User: The target is a cyanobacterial fluorescence recovery protein: MMQVSEITWTETEKEIAQQAFKKAYDREIMALIDYVQDQSDKIAKIEDVWYLHDFLSARRHQIDGKYDYRYSVLLFVFAQLLKEGWLYLEDIQGLEREKVSKISALSRM
The starting design is an antibody Fv, numbered sequentially along each chain: VH: EVQLQQSGPELVKPGASVKISCKASGYESTTFIINWMKQSPEKSLEWIGEIIMSTGVTTDNQKFKAKATLTVDKSSSTAYMQLKSLTSEDSAVYYCARRRRMYWGQGTSVTVSS VL: DIVLTQSPASLAVSLGQRATISCRASESATMIYYNSLQWYQQKPGQPPKVLIYAASQLDSGVPARFSGSGSGTDFSLNIHPVEEDDIAMYFCQQRYGSRLTFGGGTKLEIK

The two are predicted to dock like this:
Amino acid sequence: MMQVSEITWTETEKEIAQQAFKKAYDREIMALIDYVQDQSDKIAKIEDVWYLHDFLSARRHQIDGKYDYRYSVLLFVFAQLLKEGWLYLEDIQGLEREKVSKISALSRM
Amino acid sequence: EVQLQQSGPELVKPGASVKISCKASGYESTTFIINWMKQSPEKSLEWIGEIIMSTGVTTDNQKFKAKATLTVDKSSSTAYMQLKSLTSEDSAVYYCARRRRMYWGQGTSVTVSS
Amino acid sequence: DIVLTQSPASLAVSLGQRATISCRASESATMIYYNSLQWYQQKPGQPPKVLIYAASQLDSGVPARFSGSGSGTDFSLNIHPVEEDDIAMYFCQQRYGSRLTFGGGTKLEIK
Repeated sequence: MMQVSEITWTETEKEIAQQAFKKAYDREIMALIDYVQDQSDKIAKIEDVWYLHDFLSARRHQIDGKYDYRYSVLLFVFAQLLKEGWLYLEDIQGLEREKVSKISALSRM
Repeated sequence: EVQLQQSGPELVKPGASVKISCKASGYESTTFIINWMKQSPEKSLEWIGEIIMSTGVTTDNQKFKAKATLTVDKSSSTAYMQLKSLTSEDSAVYYCARRRRMYWGQGTSVTVSS
Repeated sequence: DIVLTQSPASLAVSLGQRATISCRASESATMIYYNSLQWYQQKPGQPPKVLIYAASQLDSGVPARFSGSGSGTDFSLNIHPVEEDDIAMYFCQQRYGSRLTFGGGTKLEIK
């Protein structure tokens, strides 16, 4: 596990991080809504309904756990969001250079 | 059914700016995502970026970040793309499209000439 | 970004025959929410129109003579039988997260 508990965040960095976190969340939530609408168009049998239910149950659980706004783990959260394509380096470019580099390196793991 | 109506053709001088509109109408006009594309005269397609209508959150192609600015007016269900410092290389047809199923507007021709 | 390479750049096919267009991605996109690959048809003076989404699913109103296949990095659009109405440009597109990339396009002509 990376050493995240000793990382300090300035007030400016906290503002940048909060905005980046919200942008990534909004992007993912809107994509989920699009997906649900597309899958609903393809429902023909009851099995399709149960598949969608199971998918959404799992997705809600993943999203609730992934979007963890605690500064002690935030670099790992951002790395995962960068890897998944919900966050971009330009969203966090105002963070300290070492934080940006660590997030980028973690997203490749 | 969602429809996208783009603003009309633009004939502009080098160095000018132009603002293209994309008005969404239909049942879901306030809750969707608009993508913007450039199609060159050689027909290649490039993605410029997208914007969430409800929040104004954008995702930009870095290639176009200095050229294009994406905005929305939620009250009129209209997305905008402003192109600045126009050159002849910006002459193209510009499209908006709804992200879901990527249904495209009719296109806006921009011609930059001196 | 994922680079999409279409081949061929142009294709001439006799009426009633099969046309096959290839789209190769530089890397595989893992998508939970997105079946990432789409195919478009674009006729002169018109915007692109969706033919295939999720690599293989026909969009509403698209004739069954269009089909899509493939996964991972290699995808194909198949038109059989080819009709005069099929003269157009064809593009593949892939989405990863919020970002889009397009193939270079394939011009289909009738011999």
How does it sit?

Reply: Mostly against helices. In heavy-chain CDR-H3, R99 pairs with target D34, and R100 and R101 with target D38 and D41. Light-chain Y33 lies among target E28, L32, Y35, F55, R59 and W86, while CDR-L3 meets the loop around target Y88. All structures and binding effects here are computed, not measured.

User: Does heavy-chain T59W with light-chain I32Q/Y33L tighten or loosen binding?

Reply: It loosens it greatly, by prediction, and no reliable pose emerges. Leucine cannot reproduce light-chain Y33's ring or its hydrogen bond to target E28, and tryptophan may crowd target R27, which heavy-chain T59 bonds. Either could contribute.

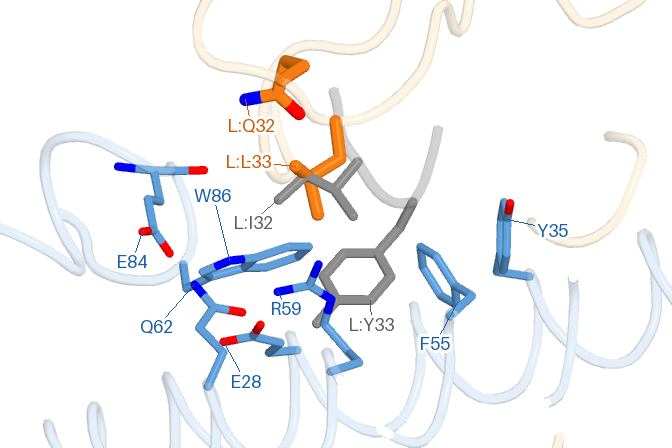
Light-chain Y33L/I32Q overlaid on the earlier pose near target E28, F55 and R59, with old side chains gray, new ones orange and target residues blue. Only one of the repeated predictions is pictured each time, with dashes for its possible hydrogen bonds; the discussion ignores those that don't recur across predictions.

User: Does heavy-chain E28D/I33P/R99S gain or lose affinity?

Reply: It loses a great deal of predicted affinity, and its placement is uncertain. Serine cannot form heavy-chain R99's salt bridge to target D34, and proline may distort CDR-H1 where I33 touches target M30.

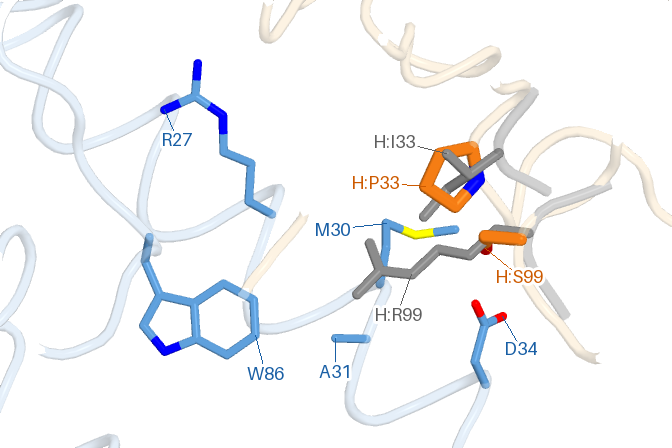
Heavy-chain I33P/R99S overlaid on the earlier pose, beside target M30 and D34.

User: Does heavy-chain I33P/R100Y improve or spoil binding?

Reply: It is predicted to spoil it badly, again without a dependable pose. Tyrosine lacks the charge that pairs heavy-chain R100 with target D38 and D41, but the recurring proline is also a suspect.

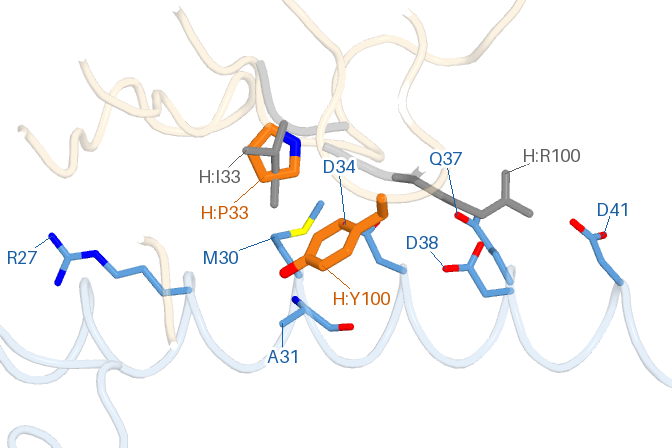
Heavy-chain R100Y/I33P overlaid on the earlier pose, with target M30, D38 and D41.

User: Rate heavy-chain R100K/R101K with light-chain I32V: positive, negative or null?

Reply: Negative in the prediction, with no trustworthy pose. Lysine keeps the charge, so target D38 and D41 may prefer arginine's broad, multiply bonding tip. The shorter light-chain residue beside target R59 complicates that inference.

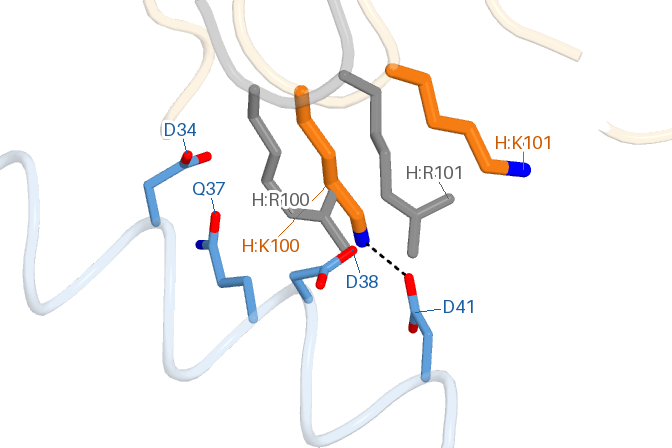
Heavy-chain R100K/R101K with target D34, Q37, D38 and D41.

User: Evaluate light-chain Y34G/S98A: better binder, worse or equivalent?

Reply: A far better predicted binder, and it becomes the current lead. Light-chain Y34 has no stable contact, and its glycine replacement only grazes target Y35, but neighboring Y33 gains a hydrogen bond to target R59. Light-chain A98 exchanges serine's backbone bond to target Y88 for one to G85 and rests against Y88. Less bulk may let both loops settle, though neither mutation is isolated.

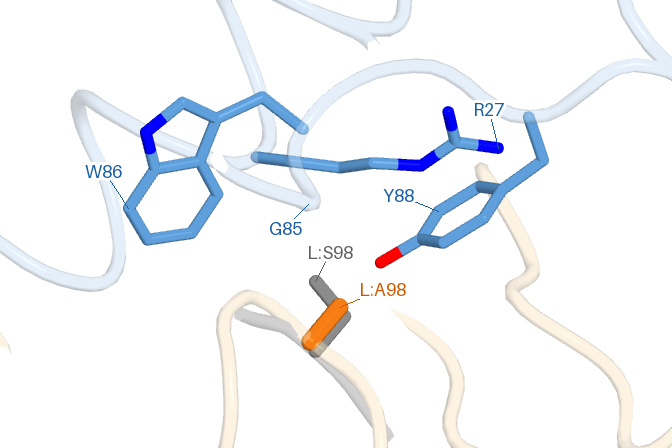
Light-chain S98A beside target R27, G85, W86 and Y88.

User: True or false: heavy-chain T55S with light-chain A29V/I32V binds about as well as the current lead.

Reply: False; it is predicted to bind better, and all three carry forward. The mutated sites explain little: heavy-chain S55 stops brushing target D26, light-chain V29 makes no lasting contact, and V32 keeps target R59 but leaves F55. Elsewhere CDR-H2 loses contacts, while heavy-chain R99 reaches target M30, and light-chain Y53 and Q57 reach target D38 and K42, suggesting a small shift in seating.

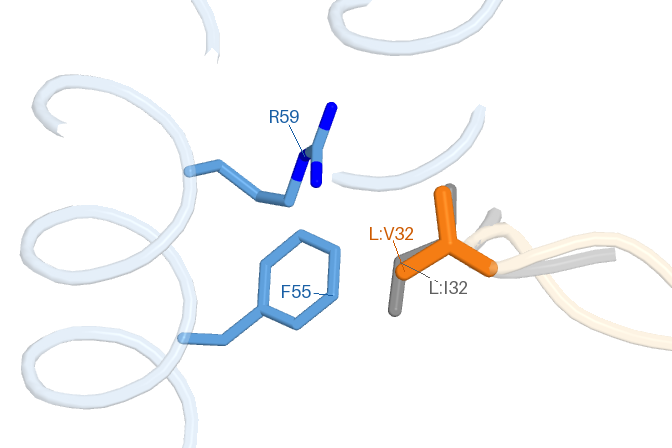
Light-chain I32V next to target F55 and R59.

User: Is binding tighter or looser with light-chain Q57N/Y96R?

Reply: Seemingly neither, in the model, so the lead stays. Light-chain N57 still hydrogen-bonds target K42, and R96 still bonds the backbone of target K83. The packing they give up, on target K42, E84 and G85, appears dispensable here.

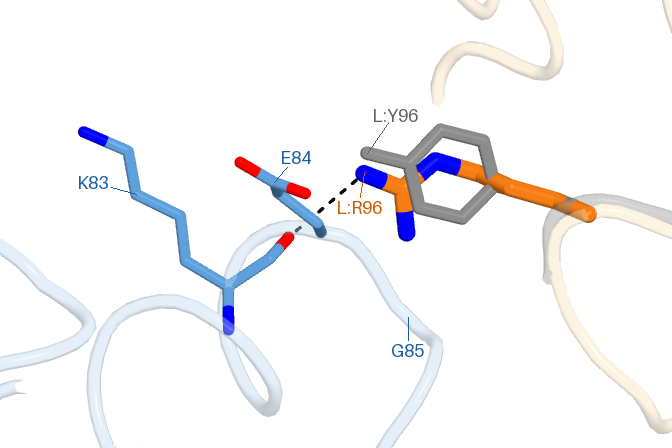
Light-chain Y96R alongside target K83, E84 and G85.

User: Does heavy-chain E28N/T31Y/I33V lose or gain affinity?

Reply: It gains predicted affinity and takes over as lead. Heavy-chain T31 has no steady partner, whereas tyrosine spreads over target D26, I29, M30 and I33 and hydrogen-bonds D26. A ring with a polar tip suits that mostly greasy patch, though the credit may be shared. Heavy-chain V33 keeps target M30, and position 28 stays off the interface.

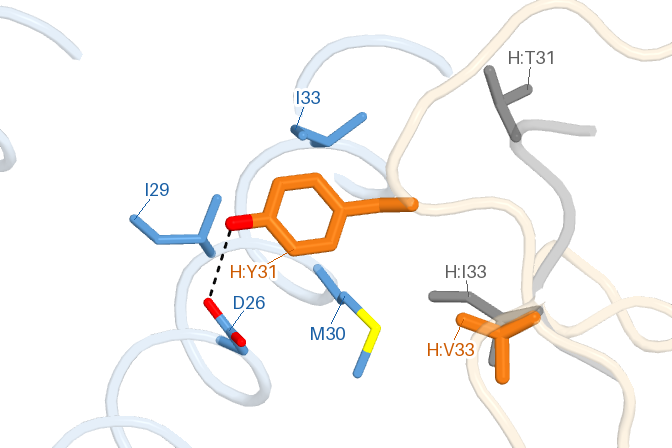
Heavy-chain T31Y/I33V near target D26, I29, M30 and I33, with the old binder laid onto the new pose.

User: Does light-chain M31G/N35I/S36Q help or hurt?

Reply: Neither, as modeled, and it is not adopted. Glycine gives up light-chain M31's contact with target W86, while positions 35 and 36 stay clear of the target. Heavy-chain Y31's bond to target D26 also disappears, so that bond alone seems not to be decisive.

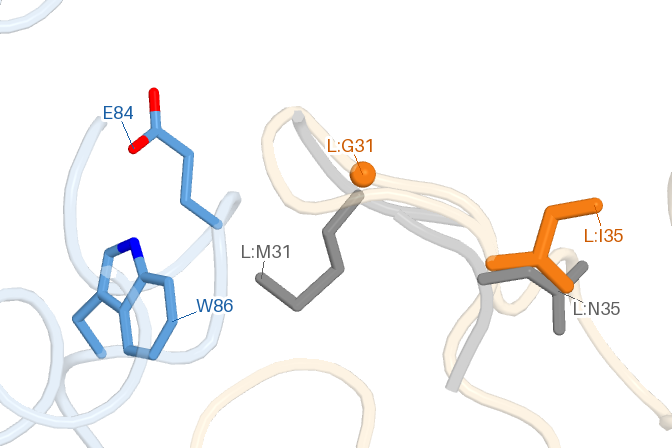
Light-chain M31G/N35I with target E84 and W86.

User: How do you rate heavy-chain V33I with light-chain A98S?

Reply: Negative for predicted affinity. Both reversions keep their local contacts, the first with target M30 and the second with target R27 and Y88. However, heavy-chain Y31 loses target D26 altogether. Extra bulk at heavy-chain 33 might displace it, but the serine could matter too.

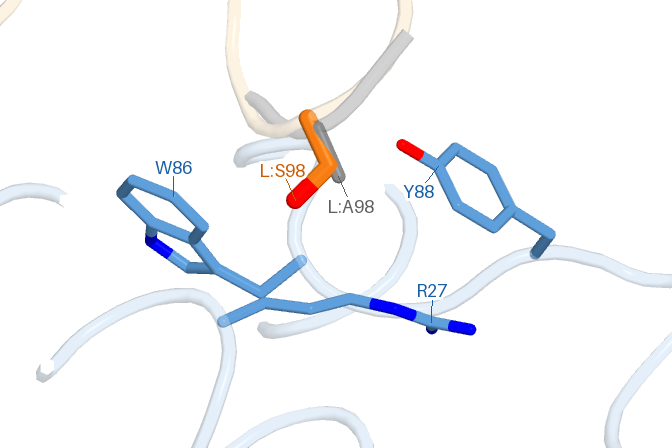
Light-chain A98S among target R27, W86 and Y88.

User: Is heavy-chain T59S/R101S with light-chain V32S better, worse or equivalent?

Reply: Far worse, by prediction. Heavy-chain S59 keeps its bond to target R27 and adds one to Y88, and light-chain S32 trades packing on target R59 for a backbone bond. But heavy-chain S101 offers only a hydrogen bond to target D38 where arginine bridges D38 and D41, and Y31 leaves target D26 and I29. New neutral bonds apparently cannot compensate.

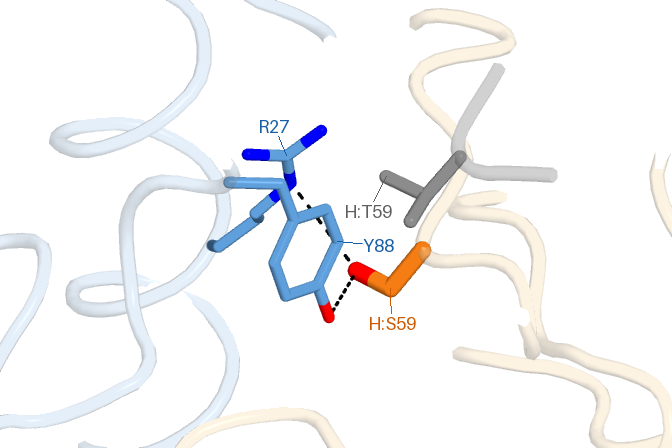
Heavy-chain T59S beside target R27 and Y88.

User: True or false: heavy-chain R101K with light-chain Y33V/R99E matches the current lead.

Reply: False; predicted binding is much weaker, with no credible pose. Valine is too small to fill light-chain Y33's niche and cannot bond target E28 or R59. Light-chain R99E puts a negative charge where arginine pairs with target E90, and the heavy-chain lysine may grip target D38 and D41 less well.

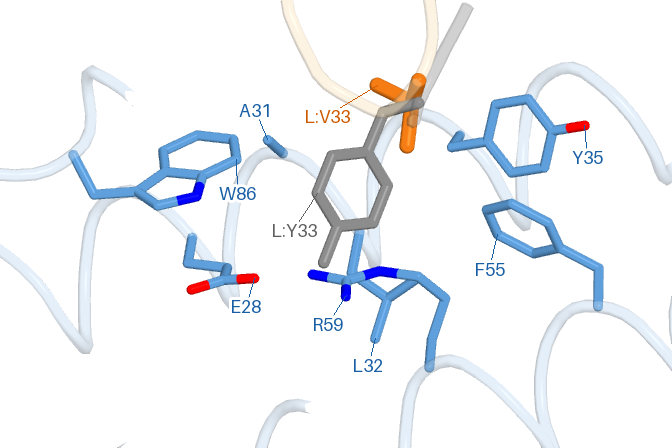
Light-chain Y33V with target E28, Y35, F55, R59 and W86.

User: Does heavy-chain Y31I/R100Y tighten or loosen the interaction?

Reply: It is expected to loosen it. Heavy-chain I31 merely brushes target I33, giving up the ring's broad contact. Heavy-chain Y100 lies along target D34, Q37 and D38 and hydrogen-bonds D38, but arginine's salt bridges to D38 and D41 are gone. Both losses plausibly count.

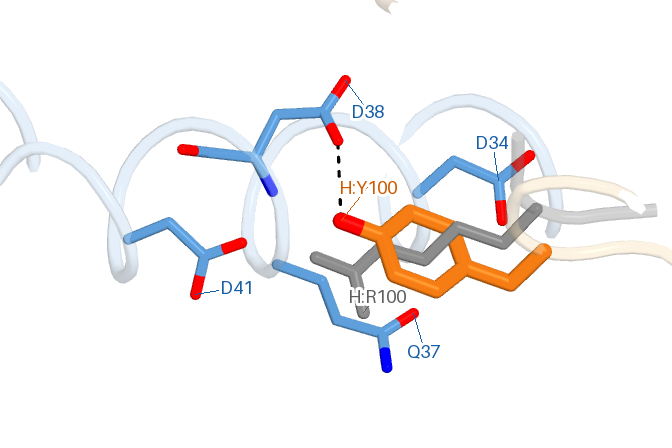
Heavy-chain R100Y with target D34, Q37, D38 and D41.

User: Is affinity gained or lost with heavy-chain R99K and light-chain V32I/R99F?

Reply: Lost, according to the prediction. Heavy-chain K99 keeps target D34 and adds Q37 and D38, but leaves M30, while Y31 slips off target D26 and I29. Light-chain I32 still touches target R59. Light-chain F99 stays on target Y88 without arginine's backbone bond or its salt bridge to E90, which may offset lysine's new contacts.

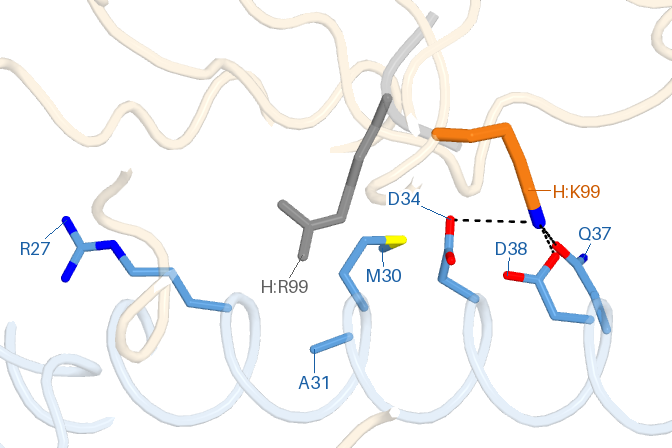
Heavy-chain R99K near target M30, D34, Q37 and D38.

User: Does heavy-chain V33L with light-chain Y53Q improve binding or spoil it?

Reply: It tends to spoil it in the model. Leucine still meets target M30, but heavy-chain Y31 loses target D26, as it does alongside isoleucine, hinting that valine fits this space better. Glutamine also forfeits the contact of light-chain framework Y53 with target D38.

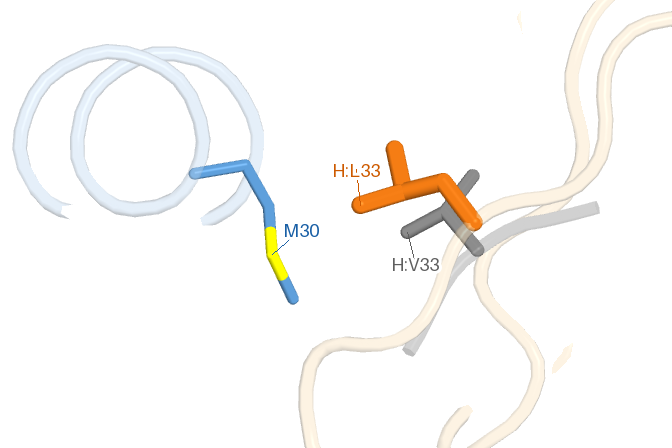
Heavy-chain V33L against target M30.

User: Rate heavy-chain V57I/R99L with light-chain A98S.

Reply: Strongly negative, as computed. Heavy-chain L99 loses both target M30 and the D34 salt bridge, a likely cost of putting a hydrocarbon near an acid. Heavy-chain I57 keeps target K23, while light-chain S98 bonds target R27 but lets go of Y88.

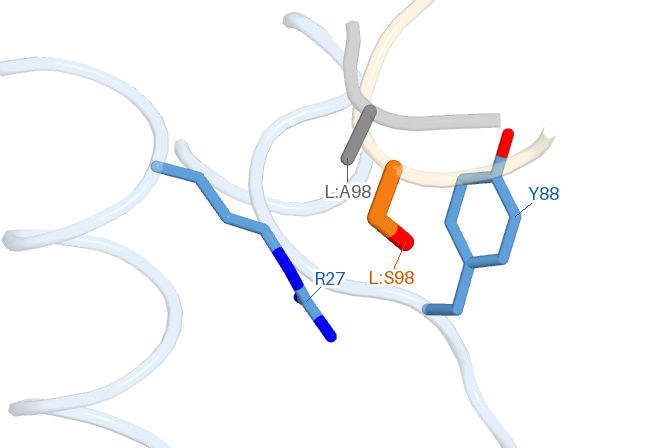
Light-chain A98S with target R27 and Y88.

User: Evaluate heavy-chain V57I with light-chain Y96N.

Reply: A worse predicted binder. Heavy-chain I57 adds target K22 to K23, while light-chain N96 leaves target E84 and G85 and only skims Y88. The earlier arginine loses that packing without evident cost but reaches the backbone of target K83, so length may matter more than a ring. The isoleucine's share is unresolved.

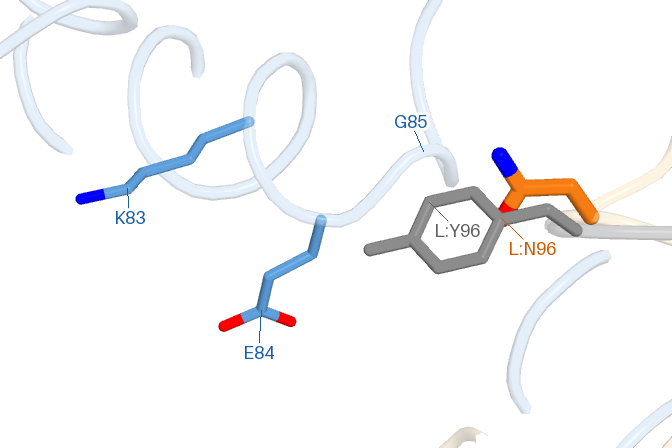
Light-chain Y96N near target K83, E84 and G85.

User: True or false: heavy-chain V33L with light-chain G97F/R99V binds about like the current lead.

Reply: False; it is predicted to bind far worse. Light-chain V99 retains target Y88 but loses the E90 salt bridge. Light-chain F97 presses on target E84 and G85 where glycine only grazes the loop, possibly crowding it. Heavy-chain L33 keeps target M30, with Y31 again leaving target D26.

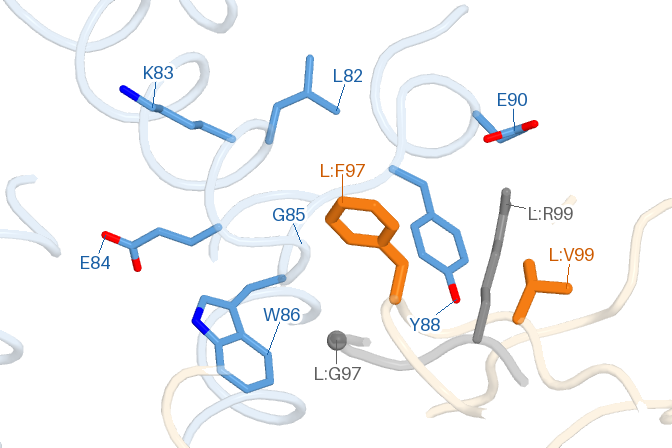
Light-chain G97F/R99V with target E84, G85, Y88 and E90.

User: Which candidate is best overall?

Reply: The one with heavy-chain E28N/T31Y/I33V/T55S and light-chain A29V/I32V/Y34G/S98A. It has a confidently modeled interface and far better predicted binding than the start: VH: EVQLQQSGPELVKPGASVKISCKASGYNSTYFVINWMKQSPEKSLEWIGEIIMSSGVTTDNQKFKAKATLTVDKSSSTAYMQLKSLTSEDSAVYYCARRRRMYWGQGTSVTVSS VL: DIVLTQSPASLAVSLGQRATISCRASESVTMVYGNSLQWYQQKPGQPPKVLIYAASQLDSGVPARFSGSGSGTDFSLNIHPVEEDDIAMYFCQQRYGARLTFGGGTKLEIK

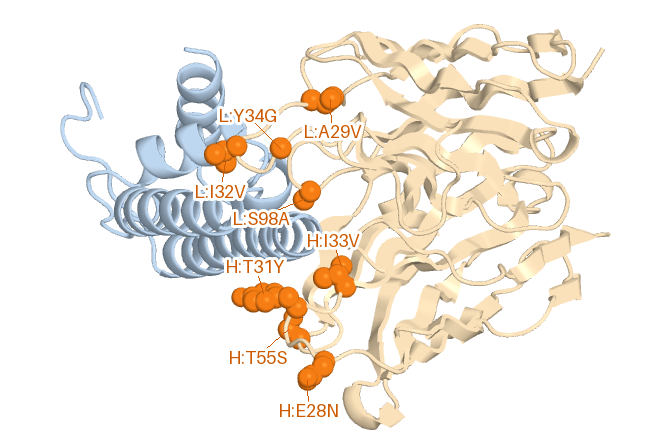
The final complex, target pale blue and binder pale orange, with side chains that differ from the start as orange spheres.

User: What does this target want from a binder?

Reply: The predictions favor arginines against its acids: heavy-chain 99 for target D34, heavy-chain 100 and 101 for target D38 and D41, and light-chain 99 for target E90. They favor tyrosines that both pack and hydrogen-bond, at light-chain 33 between target E28 and R59, and at heavy-chain 31 over target D26, I29, M30 and I33.

Around those anchors, small residues fare best: valine at heavy-chain 33 and light-chain 32, glycine at light-chain 34 and 97, and alanine at light-chain 98. Light-chain 96 seems to want a long side chain that reaches the target's K83 to G85 stretch.

Since mutations come in groups, each preference is an inference. The predictions argue against replacing those arginines, even with lysine, swapping either anchoring tyrosine for an aliphatic residue, putting proline at heavy-chain 33, or adding bulk there or at light-chain 97.